Side-chain swaps in a minibinder against a RES domain protein

The target was a RES domain-containing protein from Sphaerotilaceae.

Target sequence: MSSGALRAPGSDERFTVRTLHLDDVDHWYRIYAVTGRSAGMGPLSFNLGWGRSRFAPIQLSGAEAHTYYAASSLDCALLESVLHDIDLDRPSFFDLTLLKNYRVAKLRMHGSIQYVSFHSHDLPRLGLSRGQLIEALPADHHLTRAWARAALEQRVTAQAIGYTSRRNDAGRCLMLIEQRLPQPPFEIIDDASLGAAGRLRSSTLELISSLGIATL

Starting binder sequence: SELEDILMEMFREDLELGRELISILTEDYLRNPDSEIGDMLREILRIAIKAEREVKREKYGYDDIY

Here is the predicted structure of the unmutated complex.
Amino acid sequence: MSSGALRAPGSDERFTVRTLHLDDVDHWYRIYAVTGRSAGMGPLSFNLGWGRSRFAPIQLSGAEAHTYYAASSLDCALLESVLHDIDLDRPSFFDLTLLKNYRVAKLRMHGSIQYVSFHSHDLPRLGLSRGQLIEALPADHHLTRAWARAALEQRVTAQAIGYTSRRNDAGRCLMLIEQRLPQPPFEIIDDASLGAAGRLRSSTLELISSLGIATL
Amino acid sequence: SELEDILMEMFREDLELGRELISILTEDYLRNPDSEIGDMLREILRIAIKAEREVKREKYGYDDIY
Repeated sequence: MSSGALRAPGSDERFTVRTLHLDDVDHWYRIYAVTGRSAGMGPLSFNLGWGRSRFAPIQLSGAEAHTYYAASSLDCALLESVLHDIDLDRPSFFDLTLLKNYRVAKLRMHGSIQYVSFHSHDLPRLGLSRGQLIEALPADHHLTRAWARAALEQRVTAQAIGYTSRRNDAGRCLMLIEQRLPQPPFEIIDDASLGAAGRLRSSTLELISSLGIATL
Repeated sequence: SELEDILMEMFREDLELGRELISILTEDYLRNPDSEIGDMLREILRIAIKAEREVKREKYGYDDIY
């Protein structure tokens, strides 16, 4: 039954591992903050276990997993990060002064990645729906993290969790585990400020406008 | 600011009511954005959105890296 509240994972779940090939996605995008706790972060820096997200932090084999999120398009990355807190189902504002706190890395993948799939078509074997796992509210993220941990502990060859974006139906998301990668997974094509005048800022403003979000 | 502190306390007590307040103020702003009242609403909304974000981070542990 894939309706109702999200359950905790059992000991024998049927996780699906798939391979992401070099040509499946032209470029990956990572948006990262460069202020506060994130001062000194670079385009390839992993999160060493601080903060809270849908699938991190988690411990694997008694150690904190080092995580890295990337999205298959700029719009997906924006919706998953900078615009994460904006309610799309009611009138809302976005403060443009926040853009200067972020940089965007445009990336090309080096080699193939094995990932545990939480894409919608791979969830029924787990007895889960997209609504239960991907669209879970932050109050339930202790459970979504338990699922990510269970998956990665069972499927030790998987280097990532892969899923469809909560907010961009066409968008793919990866959460990479540094400890499972033999080398950096991405080549940096570009790394630029989101707040600086230019194409990234213009693209961000276009997306915000298209969503009906007023700006400050 | 004093207003920010007041709004943060309001959001702490009732997050959904605070979100409704932001929606109402947003609609009022959009009705007449280039006006004296619009300028005032814009500043109130800037503070309210900041307060909402901070309370969500306190309550749910959001991170500024995603």

All structures and outcomes here were computed predictions of the interface, and none was tested by experiment.

Design 1. Tyr62Phe left predicted affinity about where it was. The starting binder had no reliable docked position, so there were no earlier contacts to compare. With the hydroxyl removed, the ring in the binder's C-terminal loop lay against target His84, but this contact brought no clear benefit. The starting binder remained the parent sequence.

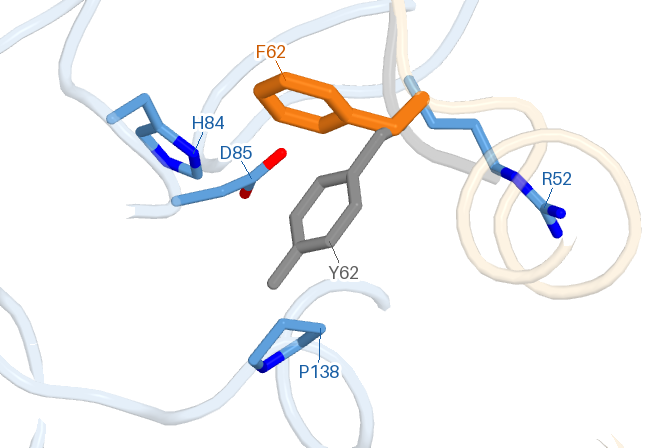
Tyr62Phe near target Arg52, His84, Asp85 and Pro138, with the old side chain in gray, the new one in orange and target residues in blue. In every panel, a dashed line is a polar contact in that particular model; some don't hold up in repeat predictions, and the text doesn't count them.

Design 2. Ile49Arg was predicted to stabilize the complex. Where the parent could not be placed with confidence, the new arginine in binder helix 3 hydrogen-bonded to target Ser92 and packed against target Phe93. Arginine can lie along an aromatic ring while donating hydrogen bonds from its tip, whereas isoleucine offers only hydrocarbon. That dual character probably helped to fix the binder in place. This design became the parent sequence.

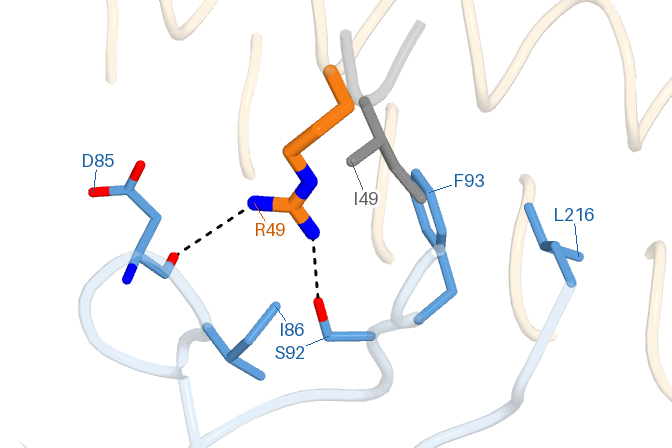
Ile49Arg with target Asp85, Ile86, Ser92, Phe93 and Leu216.

Design 3. Leu45Phe + Arg49Tyr produced a large predicted loss. In the parent, both helix 3 residues rested on target Phe93, and Arg49 also bonded to target Ser92. With two aromatic rings in their place, the model no longer found a dependable binding arrangement. This design alone could not show which swap was responsible, and the pair was dropped.

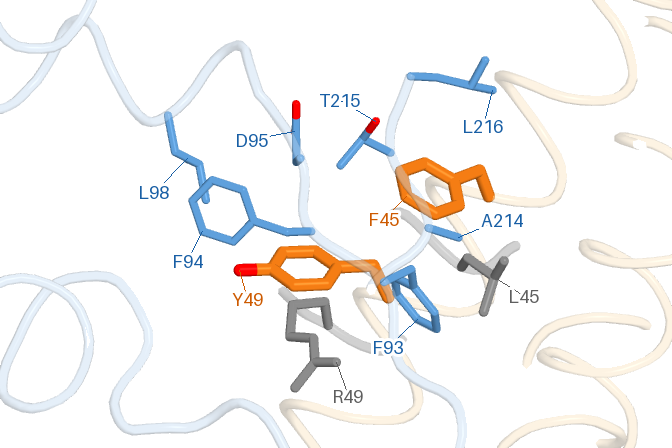
Leu45Phe + Arg49Tyr with target Phe93, Phe94, Asp95, Leu98, Ala214, Thr215 and Leu216.

Design 4. Leu45Phe on its own made the binder far less likely to bind, by the model. Leucine's contact with target Phe93 again gave way to an uncertain placement. Both side chains are hydrophobic, so the larger, rigid ring may simply have fitted poorly. This swap was enough to account for the loss in design 3, leaving the effect of Tyr49 unknown. Leu45 was retained.

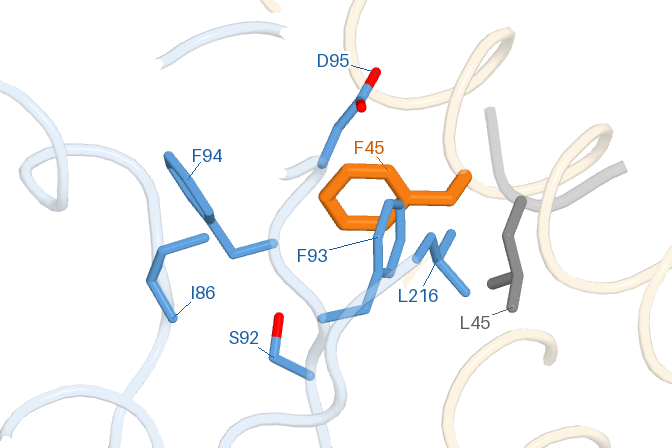
Leu45Phe, with the variant laid onto the earlier design's pose, beside target Ile86, Ser92, Phe93, Phe94, Asp95 and Leu216.

Design 5. With Ile65Leu, predicted affinity was higher. Isoleucine in the binder's terminal loop had made no consistent contact, whereas leucine packed against target Ser53, and nearby binder Asp63 came to rest on target Gly51. The two side chains are isomers, but leucine branches farther from the backbone, which may have let the tail settle against this target loop. The swap joined Arg49 in the parent sequence.

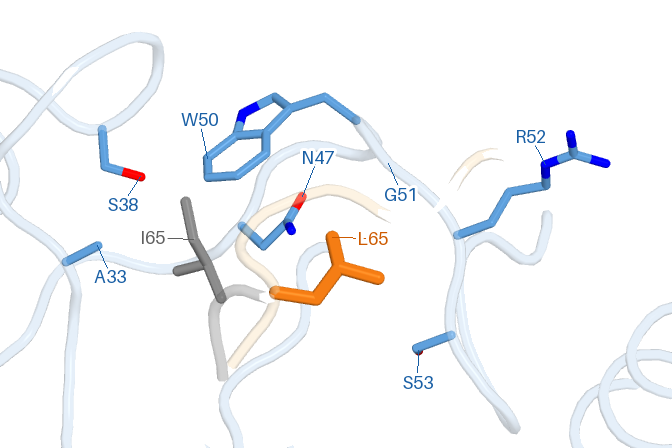
Ile65Leu with target Ala33, Ser38, Asn47, Trp50, Gly51, Arg52 and Ser53.

Design 6. Thr26Leu was predicted to destabilize the complex severely. Threonine in binder helix 2 had packed against target Ser92, and with leucine the binder had no well-defined position. The swap both added bulk and removed a hydroxyl, and either could have mattered beside a small polar residue. It was not kept.

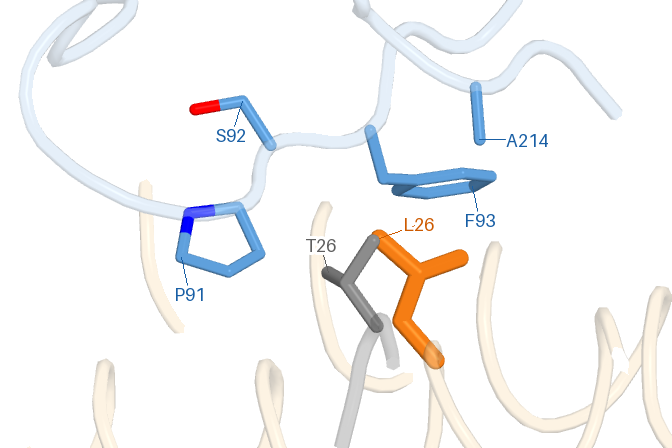
Thr26Leu with target Pro91, Ser92, Phe93 and Ala214.

Design 7. Tyr66Trp gave a predicted gain. The binder's terminal tyrosine had only grazed target Arg30, Ile31, Tyr32, Trp50 and Tyr69. Tryptophan hydrogen-bonded to the backbone of target Ile31 and packed against target Tyr69, Ala70, Ala71, Ala77, Glu80 and Ser81. Neighboring binder Leu65 also gained contacts with target Tyr32, Ser81 and Tyr102. The broad indole ring apparently filled a recess between strand and helix that tyrosine had left largely vacant, anchoring the tail. Trp66 was carried forward.

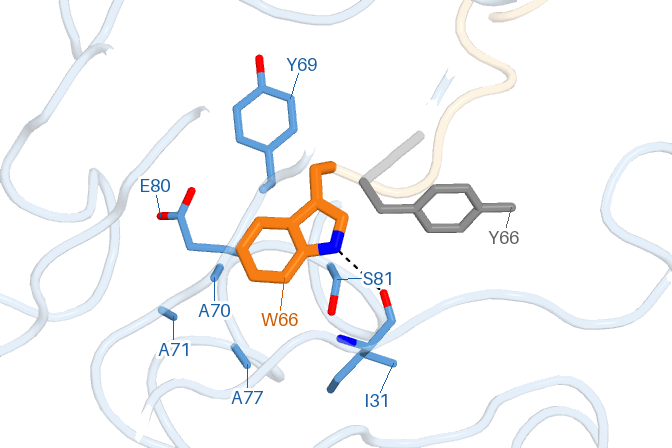
Tyr66Trp with target Ile31, Tyr69, Ala70, Ala71, Ala77, Glu80 and Ser81.

Design 8. Thr26Val left predicted affinity far lower. As with leucine, the contact with target Ser92 was replaced by an unreliable placement of the binder. Valine is nearly the same size and shape as threonine, so bulk could not readily explain both results. Their shared loss of the hydroxyl was the likelier cause, although no hydrogen bond from Thr26 to the target was seen. Threonine stayed.

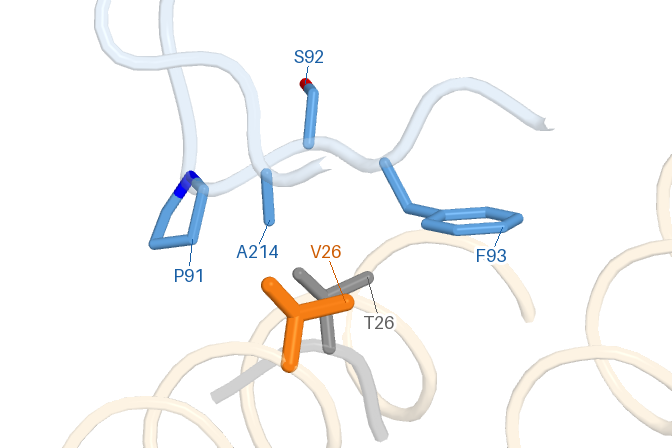
Thr26Val with target Pro91, Ser92, Phe93 and Ala214.

Design 9. Ser23Thr made the binder less likely to bind, by the model. At this helix 2 position, both residues packed against target Arg90 and Pro91 and hydrogen-bonded to the Pro91 backbone. The difference lay far away, where binder Asp63 lost its salt bridge with target Arg37. The added methyl group may have shifted the binder slightly, but the local contacts did not explain the loss. The parent was unchanged.

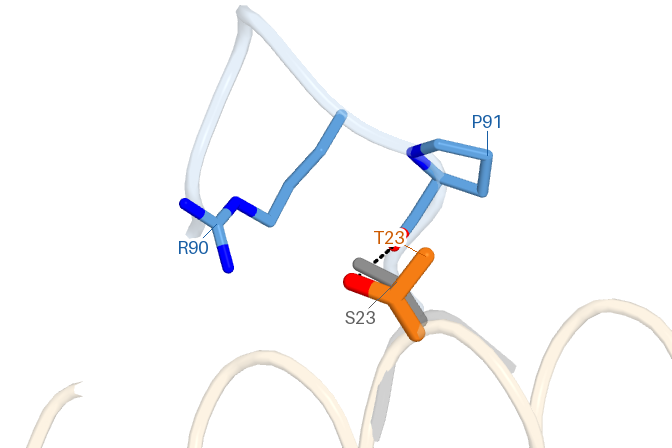
Ser23Thr with target Arg90 and Pro91.

Design 10. Arg49Lys was predicted to destabilize the complex. Arginine had hydrogen-bonded to target Ser92 and the backbone of target Phe93, besides packing against Phe93. Lysine kept the packing but exchanged those bonds for one to the backbone of target Asp85. Since the positive charge was preserved, the flat guanidinium group and its several donors seemed to be what suited this site. Arg49 was kept.

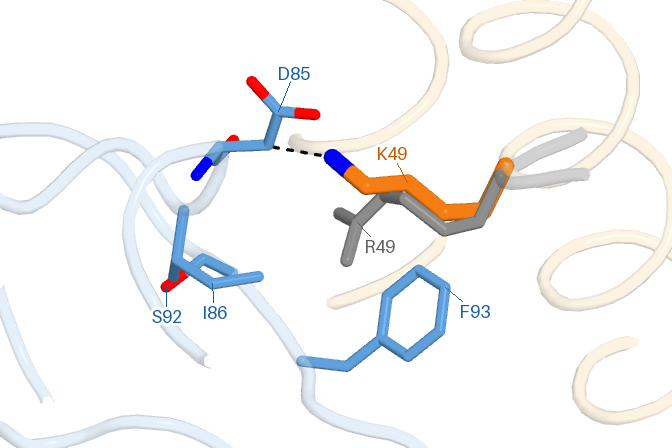
Arg49Lys with target Asp85, Ile86, Ser92 and Phe93.

Design 11. For Leu45Lys, the predicted loss was large. Leucine had by now been packing against both Phe93 and Leu216 of the target, and with lysine no credible docking remained. Burying a charge between hydrophobic groups is costly. Taken with the phenylalanine result, this suggested that position 45 needed both nonpolar character and a particular shape. The swap was discarded.

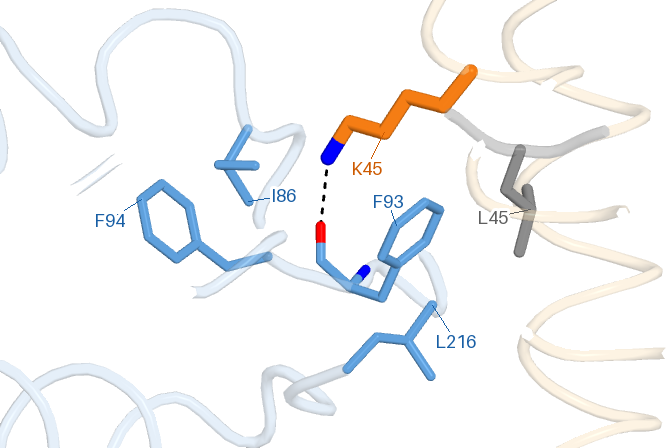
Leu45Lys with target Ile86, Phe93, Phe94 and Leu216.

Design 12. Tyr60Trp made little difference to predicted affinity. Either ring, at the end of binder helix 3, packed against target Pro138 and Ala139. The variant added a backbone hydrogen bond to target Arg52, while binder Arg49 lost its bond to target Ser92. These changes may have offset each other, and the larger ring found no new packing partners. The parent kept Tyr60.

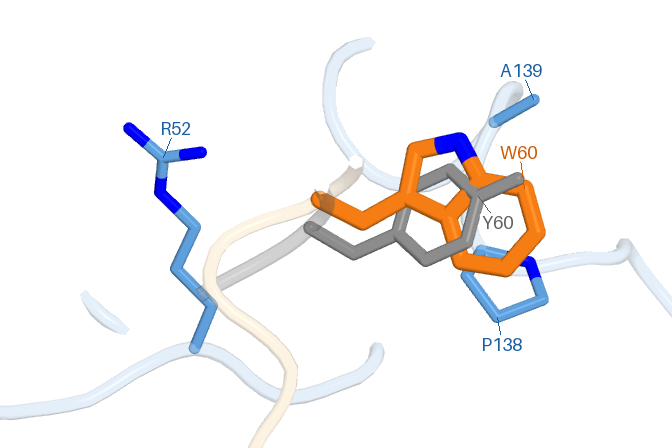
Tyr60Trp with target Arg52, Pro138 and Ala139.

Design 13. Arg49Trp lowered predicted affinity sharply. Tryptophan packed broadly against target Ile86, Phe93, Phe94, Asp95 and Leu98, but arginine's hydrogen bonds to target Ser92 and the Phe93 backbone were gone. New contacts elsewhere, from binder Arg19 to target Arg90 and from binder Asp64 to target Tyr102, did not compensate. As with isoleucine and lysine, the comparison suggested that arginine's polar bonding pattern counted for more than packing alone. The swap was not adopted.

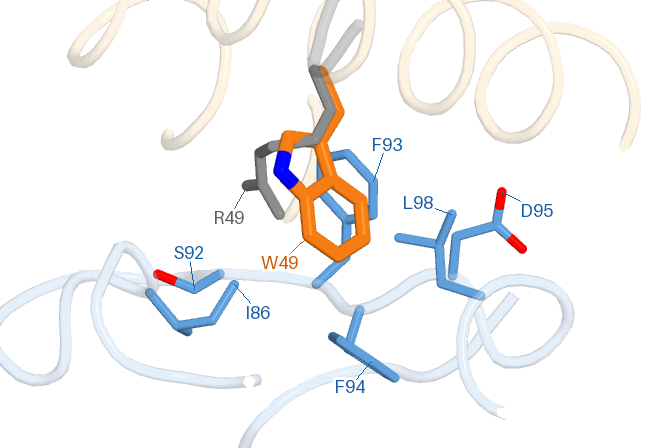
Arg49Trp with target Ile86, Ser92, Phe93, Phe94, Asp95 and Leu98.

Design 14. Glu20Ser + Leu30Glu made the binder more likely to bind, by the model. In helix 2, Glu20 had scarcely reached target Arg90, whereas the shorter serine formed a hydrogen bond with it. Position 30 packed against target Ala214 as either leucine or glutamate, and binder Tyr62 lost its contact with target Pro138. The new hydrogen bond was a plausible contributor, as was a more polar residue at position 30, but neither swap was tried alone. Both entered the parent sequence.

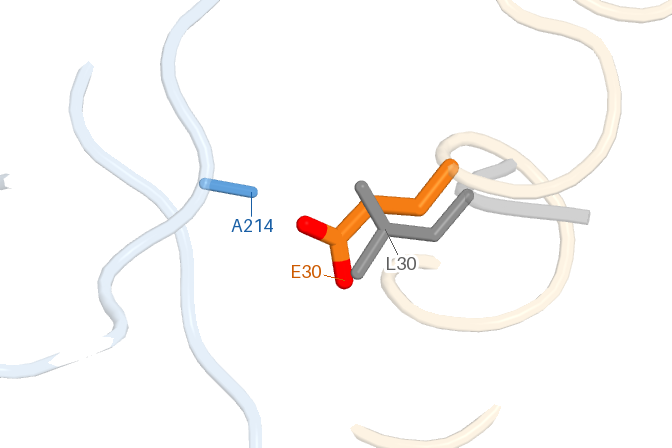
Leu30Glu with target Ala214.

Design 15. Glu52Lys was predicted to destabilize the complex greatly. The glutamate in binder helix 3 had no lasting target contact, and lysine gained a salt bridge with target Asp87. However, binder Arg49 lost its hydrogen bond to target Ser92, and binder Arg53 lost its salt bridge with target Asp85. Glu52 may have helped to position these nearby arginines, which another positive charge would instead repel. Glutamate was retained.

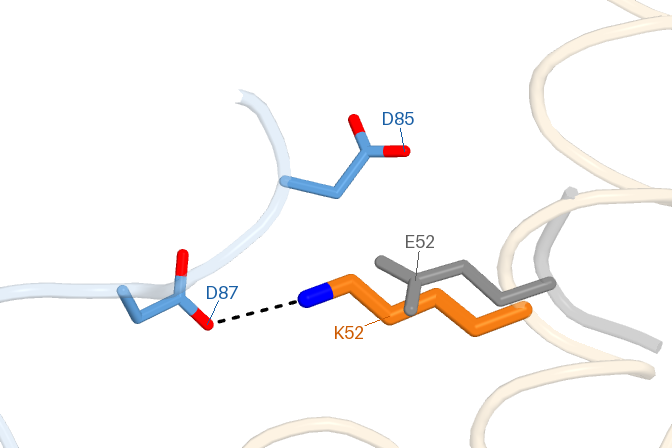
Glu52Lys with target Asp85 and Asp87.

Design 16. With Glu16Ile, predicted affinity was lower. The glutamate in binder helix 2 had formed a salt bridge with target Arg90, which isoleucine only brushed. Farther off, binder Arg53 lost its salt bridge with target Asp85, and binder Tyr60 lost a backbone hydrogen bond to target Arg52. Removing the acidic partner of Arg90 probably loosened the wider interface. The swap was set aside.

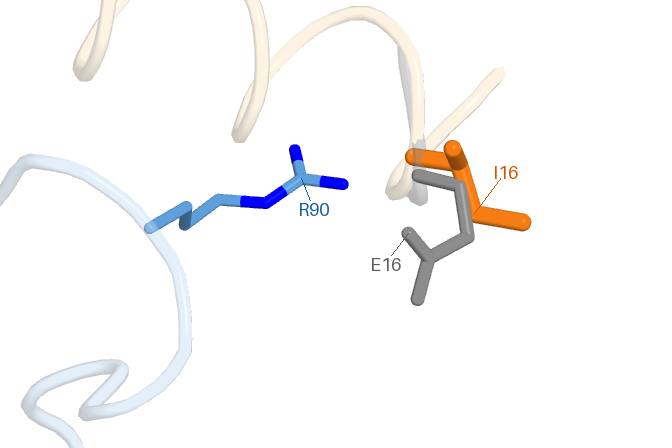
Glu16Ile with target Arg90.

Design 17. Asp64Leu brought neither a clear predicted gain nor a clear loss. Aspartate in the binder's terminal loop had hydrogen-bonded to target Asn47, while leucine made only glancing contact with target His84 and Asp85. The bond to Asn47 therefore seemed dispensable, and leucine found no snug hydrophobic site. The parent sequence stood.

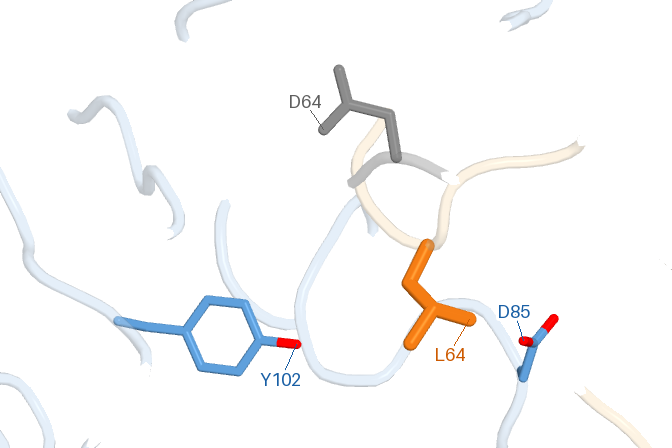
Asp64Leu, with the old binder laid onto the new pose, beside target Asp85 and Tyr102.

The best binder overall was design 14, carrying Glu20Ser + Leu30Glu + Ile49Arg + Ile65Leu + Tyr66Trp. It was far more likely to bind than the starting sequence, by the model, and its interface was predicted with confidence.

Final binder sequence: SELEDILMEMFREDLELGRSLISILTEDYERNPDSEIGDMLREILRIARKAEREVKREKYGYDDLW

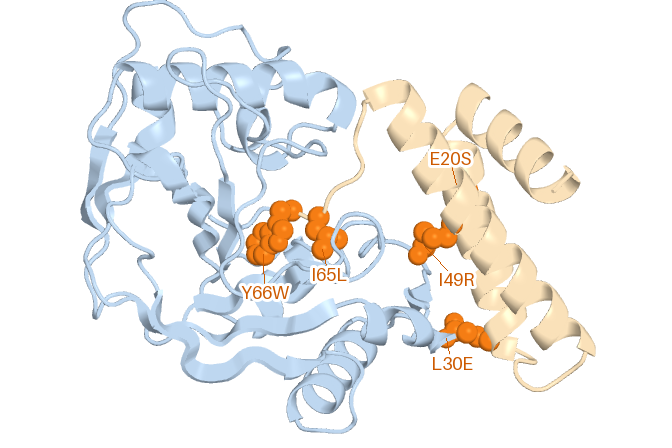
The whole final complex, with the target in pale blue, the binder in pale orange and the side chains that differ from the start as orange spheres.

Against this target, the predictions favored a closely fitted core around target Ser92 and Phe93. On the binder, this meant arginine at 49 for combined packing and hydrogen bonding, leucine at 45 against target Phe93 and Leu216, and the small, hydroxyl-bearing threonine at 26. They also favored a tail anchored by leucine at 65 and a large indole at 66, in the recess around target Tyr69, Ala77 and Glu80.

Around the core, the modelled interface relied on matched polar groups. Binder Glu16, Ser20 and Ser23 met the target's Arg90–Pro91 loop, with Ser20 supported only in combination with Glu30. Binder Arg19, Arg46, Arg53 and Lys56 paired with the target's Asp87, Asp95 and Asp85, and binder Asp63 with target Arg37. Binder positions 60, 62 and 64 tolerated the swaps tried. The predictions argued against an aromatic ring or a positive charge at 45, lysine or tryptophan at 49, nonpolar replacements at 16 and 26, an extra methyl group at 23, and charge reversal at 52, even where such a swap created a new contact.